Minibinder variants against tRNA 2-thiouridine synthesizing protein A

The target was tRNA 2-thiouridine synthesizing protein A from Actinomycetota.

Target sequence: MNVELDCRGLLCPLPVIKLAKTLPTVAIGDTVTVLADDPAAATDIPAWCRMRTQDLVSATQNQYVVQRLS

Starting binder: SLSKAEAVARLRERLSDSIVDRFAERFSADELEGILEAFEDPSMSADELERKLGGNDEAFAVGIALKRYSGLSPEELDAMLARIFREFDDDD

Modelled complex:
């Protein structure tokens, strides 16, 4: 299952906050796709994934696919 | 390392009392120290911040915001921090 989280137009740290609140709502193994156009998301989302030991499956321009592992 | 009272005192130099009272209510002394370091060292990487804040999503969000926006006016910082707390308070 994948949930899309639209954070376009939101500035640091809002995309990370919304990701942090959304990821626990999906089952382990499911994904959240974050749409974020703030350049800071390119550093913030990967760092958050490392902090919480979640898998950043894909990181492309303005799109981050995060898989819940725990 | 800093005591909670020491970290709070240093944060009051840059932030409003109402925001700092929210910080003291929500964060441990260790988390406040990490937040203060992010505020005082804009060169700190996101990786250093995630190591210091130990998996606290709210502390991490505050830290990355203060690191990125340390040059904003006190009024702008207060508004941003209030927005961050509202986003977390609407949880569950």
């Amino acid at each position: 299952m994948n949930v899309e989280l639209d954070c376009r137009g939101l500035l640091c740290p809002l995309p990370v906050i919304k990701l942090a609140k959304t990821l626990p709502t999906v089952a382990i193994g499911d994904t959240v796709t974050v749409l974020a156009d703030d350049p800071a998301a390119a550093t913030d989302i990967p760092a958050w994934c490392r902090m919480r030991t979640q898998d950043l499956v894909s990181a492309t321009q303005n799109q981050y696919v995060v898989q819940r592992l725990s | 390392s800093l005591s909670k009272a020491e970290a709070v005192a240093r944060l009051r130099e840059r932030l409003s009392d109402s925001i700092v009272d929210r910080f003291a209510e929500r964060f441990s002394a260790d988390e406040l120290e990490g937040i203060l370091e992010a505020f005082e060292d804009p060169s700190m990487s996101a990786d250093e911040l995630e190591r210091k804040l130990g998996g606290n999503d709210e502390a991490f969000a505050v830290g990355i915001a203060l690191k990125r926006y340390s040059g904003l006016s006190p009024e702008e910082l207060d508004a941003m921090l209030a927005r961050i707390f509202r986003e977390f308070d609407d949880d569950d």

All structures and changes in binding described here were predicted by a computational model, and none was measured.

The predicted verdict on the first variant, G to Q at position 55 with R to V at position 68, was greatly reduced binding. In the starting binder, loop residue G55 made a backbone hydrogen bond to target R52, while R68 in helix 5 lay against target C12 and A40 and formed a salt bridge with D38. The variant could not be placed reliably, so its contacts offered no explanation.

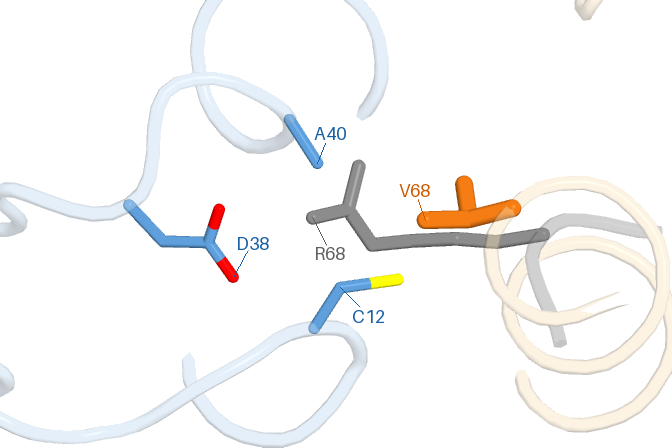
R to V at position 68 near target C12, D38 and A40, with the old side chain gray, the new one orange and target residues blue. Here and below, any dashes link polar atoms that lie close in one sampled model; the text follows the consensus of the predictions, so the two can differ.

With R to Q at position 83 and F to Y at position 88, the binder was predicted to bind less tightly than the starting design, still the current lead. These helix 6 positions kept their respective contacts with target L14 and I17, while binder R68 switched its salt bridge from target D38 to D44. The added hydroxyl may have suited the nonpolar I17 poorly.

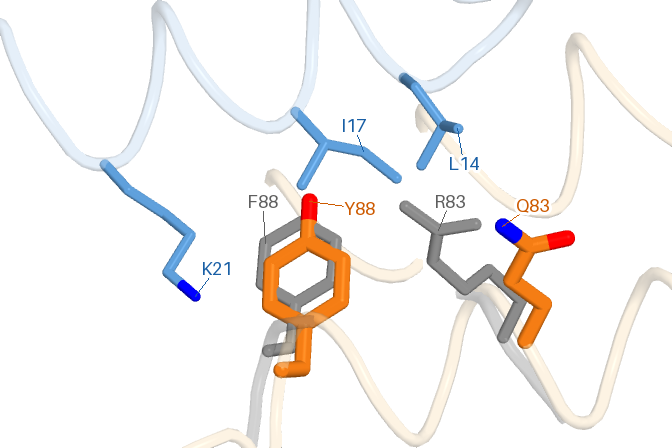
The swaps at positions 83 and 88, with target L14, I17 and K21.

Given D to A at position 57 and I to L at position 64, the binder was expected to bind worse. In helix 5, D57 had hydrogen bonded to target W48 and formed a salt bridge with R52; alanine could do neither and only grazed W48 and M51. Binder L64 stayed against target P13 and D44 but lacked isoleucine's contacts with C12 and V16.

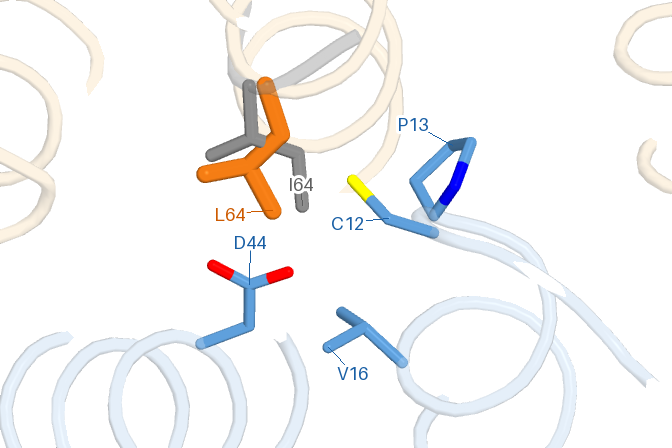
I to L at position 64, with target C12, P13, V16 and D44.

The variant with I to L at position 64 and D to W at position 90, set against the current lead, was a stronger binder in the model and replaced it. Binder L64 rested on target P13, V16 and D44. Loop residue D90 had brushed target K21, and W90 found no lasting partner, so the contacts did not explain the gain. The result did suggest that losing D57 had caused the previous setback.

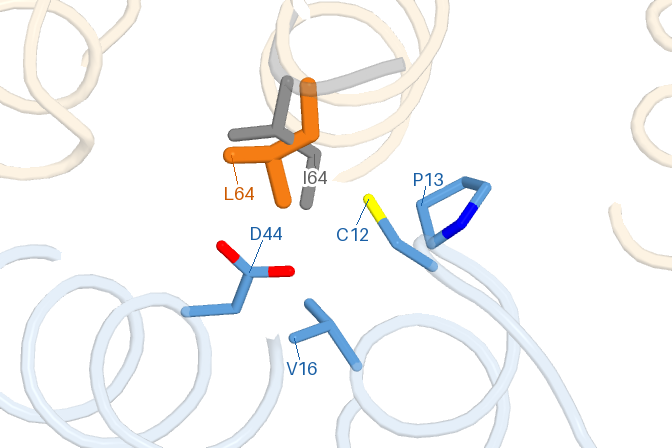
I to L at position 64, beside target C12, P13, V16 and D44.

For R to F at position 83 with F to L at position 88, predicted binding worsened. The new side chains still met target L14 and I17, respectively, leaving no obvious cause. Leucine may have covered I17 less fully than the aromatic ring had.

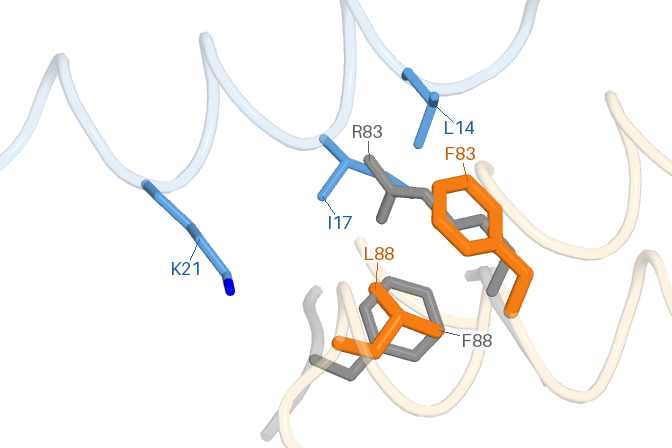
The swaps at positions 83 and 88, near target L14, I17 and K21.

Against the current lead, A to S at position 46 and G to N at position 55 were predicted to leave binding about the same, and were not kept. In helix 4, A46 had leaned on target T43, whereas S46 only skimmed T43 and R50. Binder N55 lost the backbone hydrogen bond to target R52, but binder G54 took it over, which may have compensated.

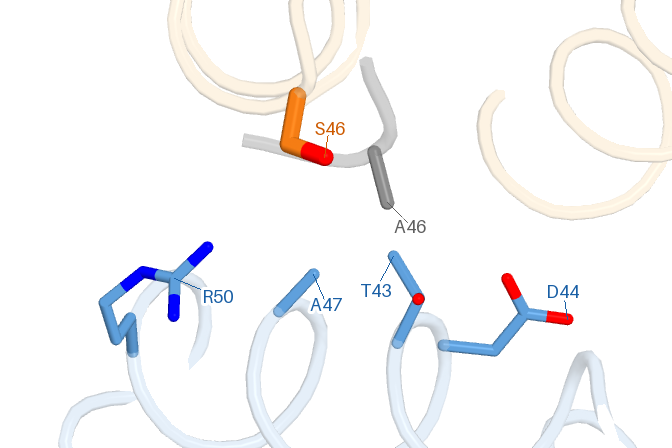
A to S at position 46, with target T43, D44, A47 and R50.

The computed verdict on A to E at position 46 with L to A at position 64 was much weaker binding. Binder E46 brought a negative charge close to target D44, and the short A64 no longer reached target P13 or V16. Binder F60, in helix 5, also lost target V16 and A47. Both repulsion and poorer packing were plausible causes.

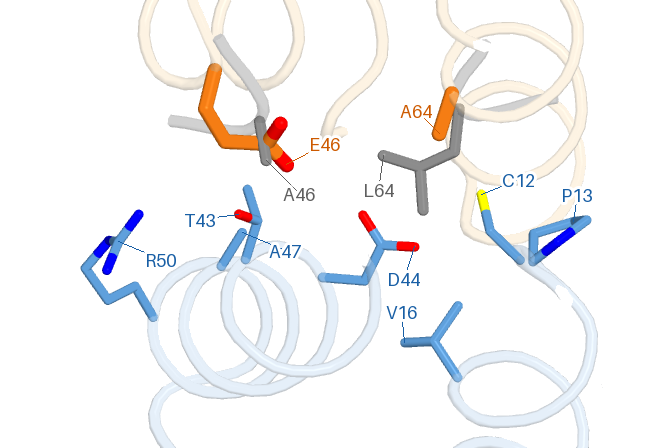
The swaps at positions 46 and 64, with target P13, V16, T43 and D44.

With D to H at position 57 and A to V at position 65, the modelled binder appeared to bind far less tightly. D57 had bonded to target W48 and R52, and A65 in helix 5 had sat against target P13. Larger side chains might have crowded either site, but no dependable arrangement emerged to show this.

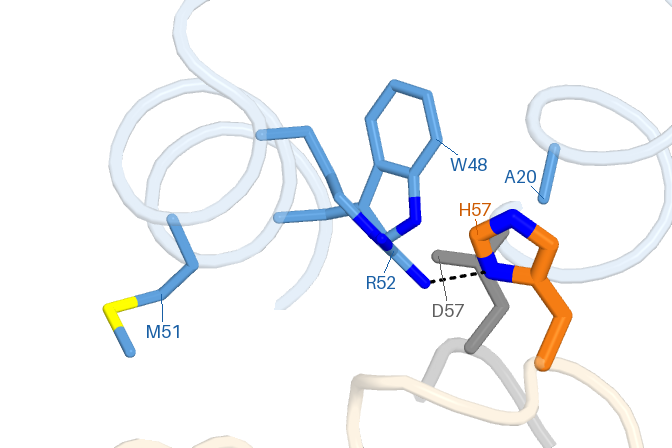
D to H at position 57, with target A20, W48, M51 and R52.

Given E to W at position 50 and D to Y at position 57, the binder was expected to bind much worse. In helix 4, E50 had touched target M51; W50 spread across W48, M51 and R52 and hydrogen bonded to the M51 backbone. However, binder Y57 lay on target A20 and K21 without the bonds to W48 and R52, and binder F60 lost target V16, A47 and M51. The added bulk seemed to displace more useful contacts.

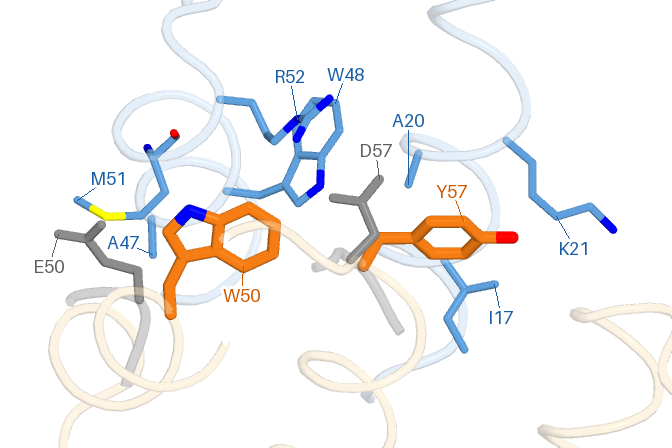
The swaps at positions 50 and 57, with target A20, K21, W48, M51 and R52.

The variant with F to Y at position 60 and L to E at position 64 was computed to be a far weaker binder than the current lead. F60 had nestled among target V16, A47, W48 and M51, of which Y60 kept only M51. Binder E64 replaced leucine's packing with a like charge near target D44. This largely nonpolar surface probably accommodated the polar groups poorly.

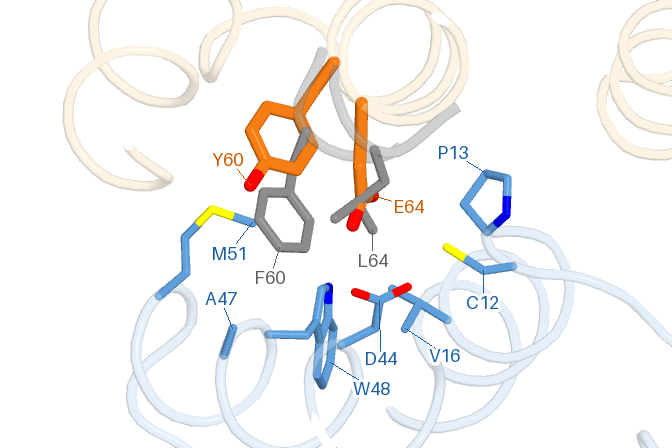
The swaps at positions 60 and 64, with target V16, D44, A47, W48 and M51.

For R to V at position 83 with D to N at position 89, predicted binding held about level, and the current lead stayed. Binder V83 gave up the contact with target L14, and loop residue N89 lost a faint one with target K21. Neither contact seemed important, which pointed toward position 88 in the earlier losses involving position 83.

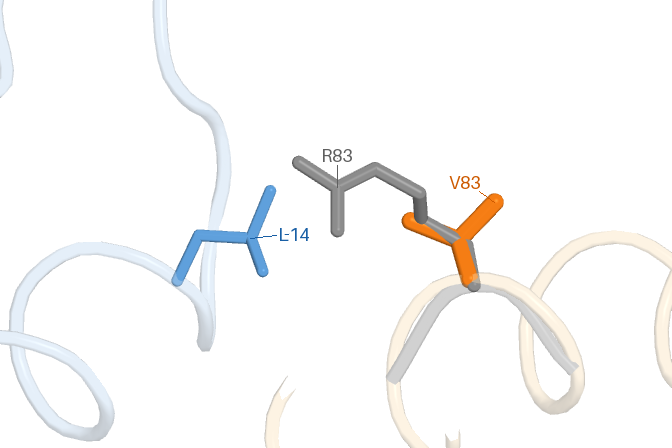
R to V at position 83, with target L14.

Against the current lead, D to L at position 57 and R to Q at position 83 were predicted to leave a poorer binder. Q83 still met target L14. Binder L57 kept target A20 but could not bond to W48 or R52, and binder F60 slipped off target V16 and A47. Since position 83 had tolerated valine, the swap at 57 was the likelier cause.

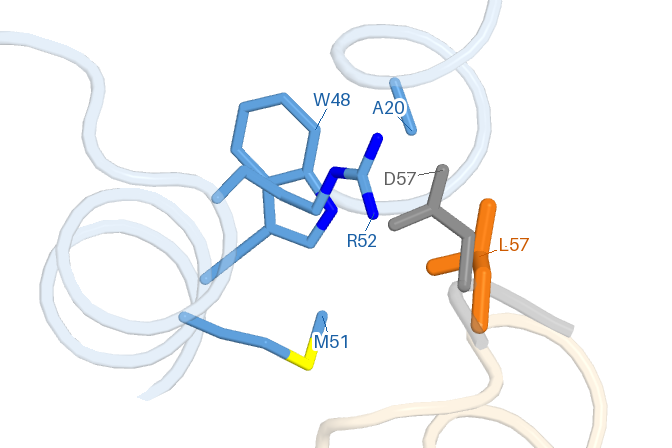
D to L at position 57, with target A20, W48, M51 and R52.

The predicted verdict on G to D at position 55 with L to N at position 64 was sharply reduced binding. G55 had bonded through the backbone to target R52, and L64 had covered target P13, V16 and D44. The model settled on no trustworthy placement, though the outcome fitted a need for a sizable nonpolar side chain at 64.

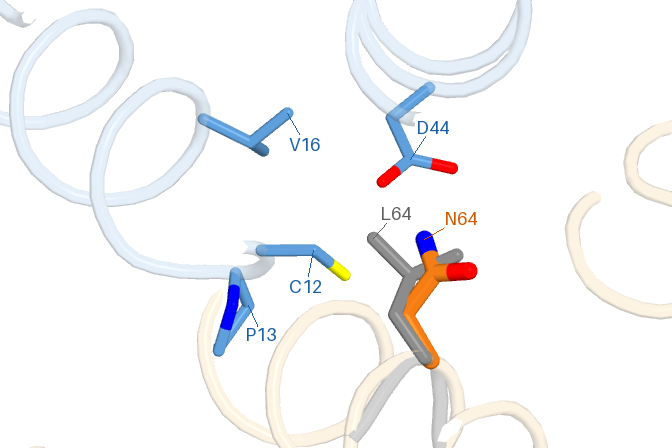
L to N at position 64, with target C12, P13, V16 and D44.

With A to S at position 65 and R to M at position 68, the binder was predicted to bind less tightly. It also sat differently on the target. S65 still touched target P13, but M68 lay against target V16, D44, W48 and M51 in place of arginine's partners, C12 and D38. The lost salt bridge may have helped set the binder's orientation.

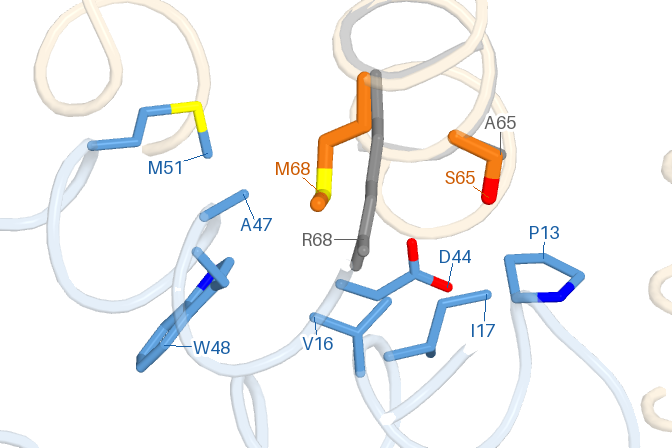
The swaps at positions 65 and 68 near target P13, V16, D44, W48 and M51, with the old binder laid onto the new pose.

Given A to E at position 46 and N to Y at position 56, the binder was expected to bind far worse. E46 remained against target T43, while loop residue Y56 lost asparagine's light contact with target M51 and R52. Binder F60 again lost target V16 and A47. Glutamate at 46 had now featured in two large losses, perhaps because of the nearby target D44, though it was never tested alone.

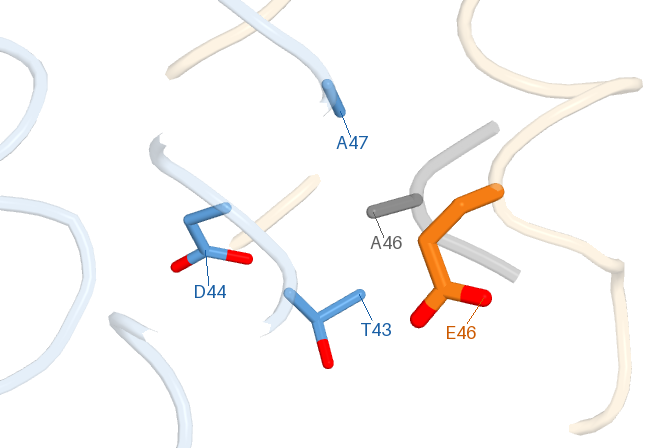
A to E at position 46, with target T43, D44 and A47.

The variant with G to M at position 54 and F to L at position 60, set against the current lead, was predicted to be a far weaker binder. Loop residue M54 gained a backbone hydrogen bond to target R52, but binder L60 merely brushed target W48, losing phenylalanine's contacts with V16, A47 and M51. Leucine was probably too small to replace the ring.

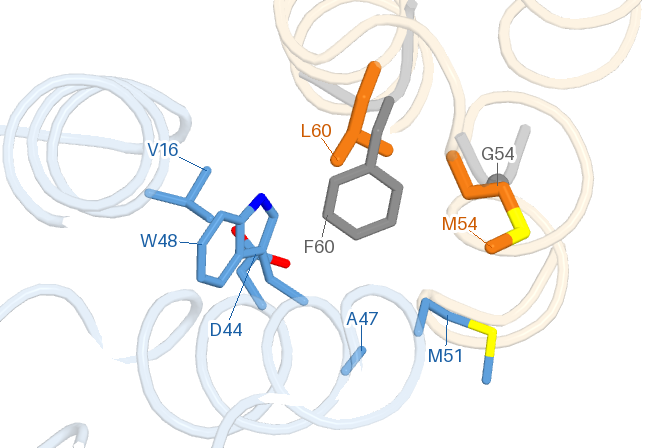
The swaps at positions 54 and 60, with target V16, A47, W48 and M51.

For A to S at position 46 with E to A at position 50, predicted binding improved greatly, and the variant became the current lead. S46 hydrogen bonded to target D44, A50 kept the contact with target M51, and binder D47 gained one with target A47. Serine had made no such bond when paired with N55, so trimming position 50 may have let helix 4 settle more favorably. Neither swap could be credited alone.

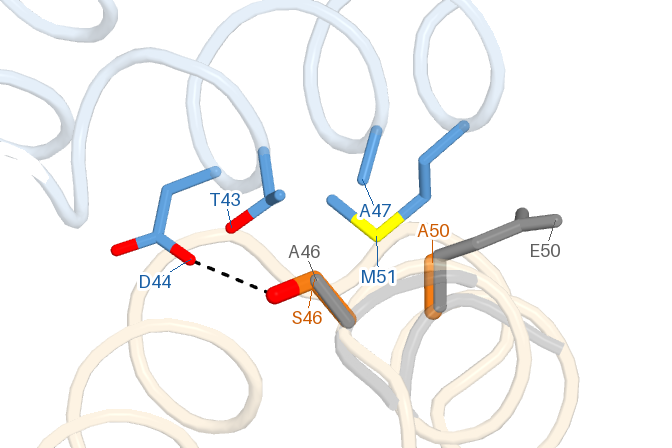
The swaps at positions 46 and 50, with target T43, D44, A47 and M51.

Against the current lead, D to S at position 57 and E to A at position 87 were predicted to leave a better binder, and both were kept. S57 retained the hydrogen bond to target W48 without the salt bridge to R52. In helix 6, A87 stayed on target I17 but gave up glutamate's salt bridges with K18 and K21. The contacts did not explain the gain, though it suggested that these salt bridges were dispensable.

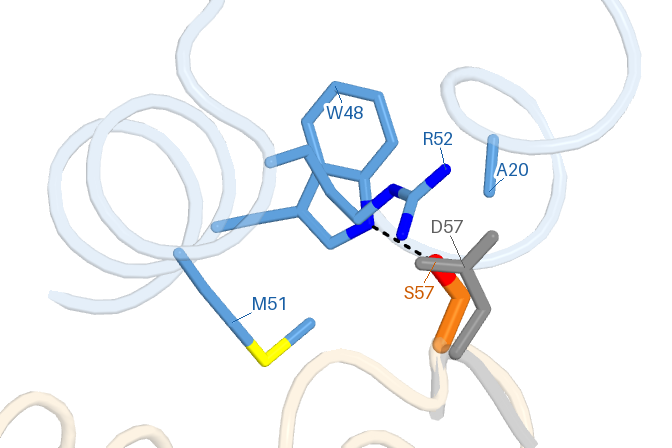
D to S at position 57, with target A20, W48, M51 and R52.

The computed verdict on A to R at position 5 with W to H at position 90 was essentially unchanged binding, so the current lead stayed. Position 5, in helix 1, had no lasting target contact before or after. Binder H90, A87 and F88 gained backbone hydrogen bonds to target K21, and binder D91 a salt bridge with it. These bonds near the chain's end may have been too exposed to add much.

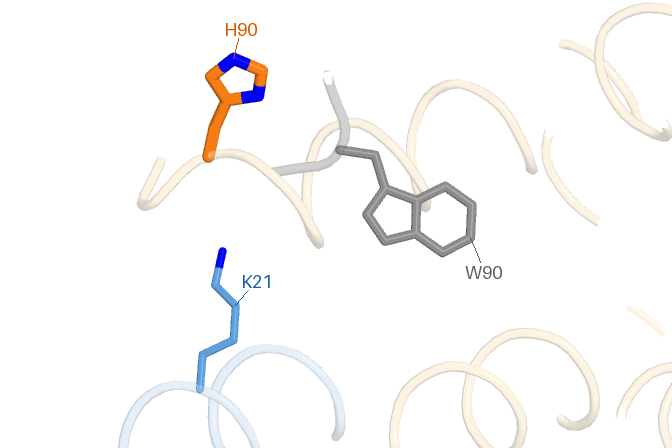
W to H at position 90 near target K21, with the old binder laid onto the new pose.

The best design carried S46, A50, S57, L64, A87 and W90. It was predicted to bind far better than the starting binder, through a confidently modelled interface.

Final binder: SLSKAEAVARLRERLSDSIVDRFAERFSADELEGILEAFEDPSMSSDELARKLGGNSEAFAVGLALKRYSGLSPEELDAMLARIFRAFDWDD

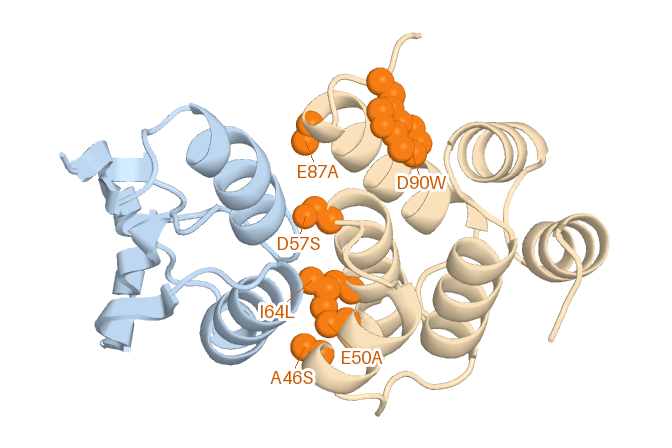
The final complex, with the target pale blue, the binder pale orange and the side chains that differ from the start as orange spheres.

The predictions favored a nonpolar center on helix 5: phenylalanine at 60 against target V16, A47, W48 and M51, and leucine or isoleucine at 64 against target P13. Binder A61, A65, I84 and F88 extended that packing over target P13 and I17. Around it, the favored pattern was a small side chain at 57 hydrogen bonding to target W48, arginine at 68 pairing with target D38, a backbone bond from the loop at 55 to target R52, and serine at 46 bonding to target D44 alongside alanine at 50. Positions 83, 89 and 90 appeared tolerant. Although the paired swaps left individual effects uncertain, the predictions argued against acidic residues at 46 or 64, bulk at 50 or 57, a small or polar side chain at 64, and replacing F60, R68 or F88.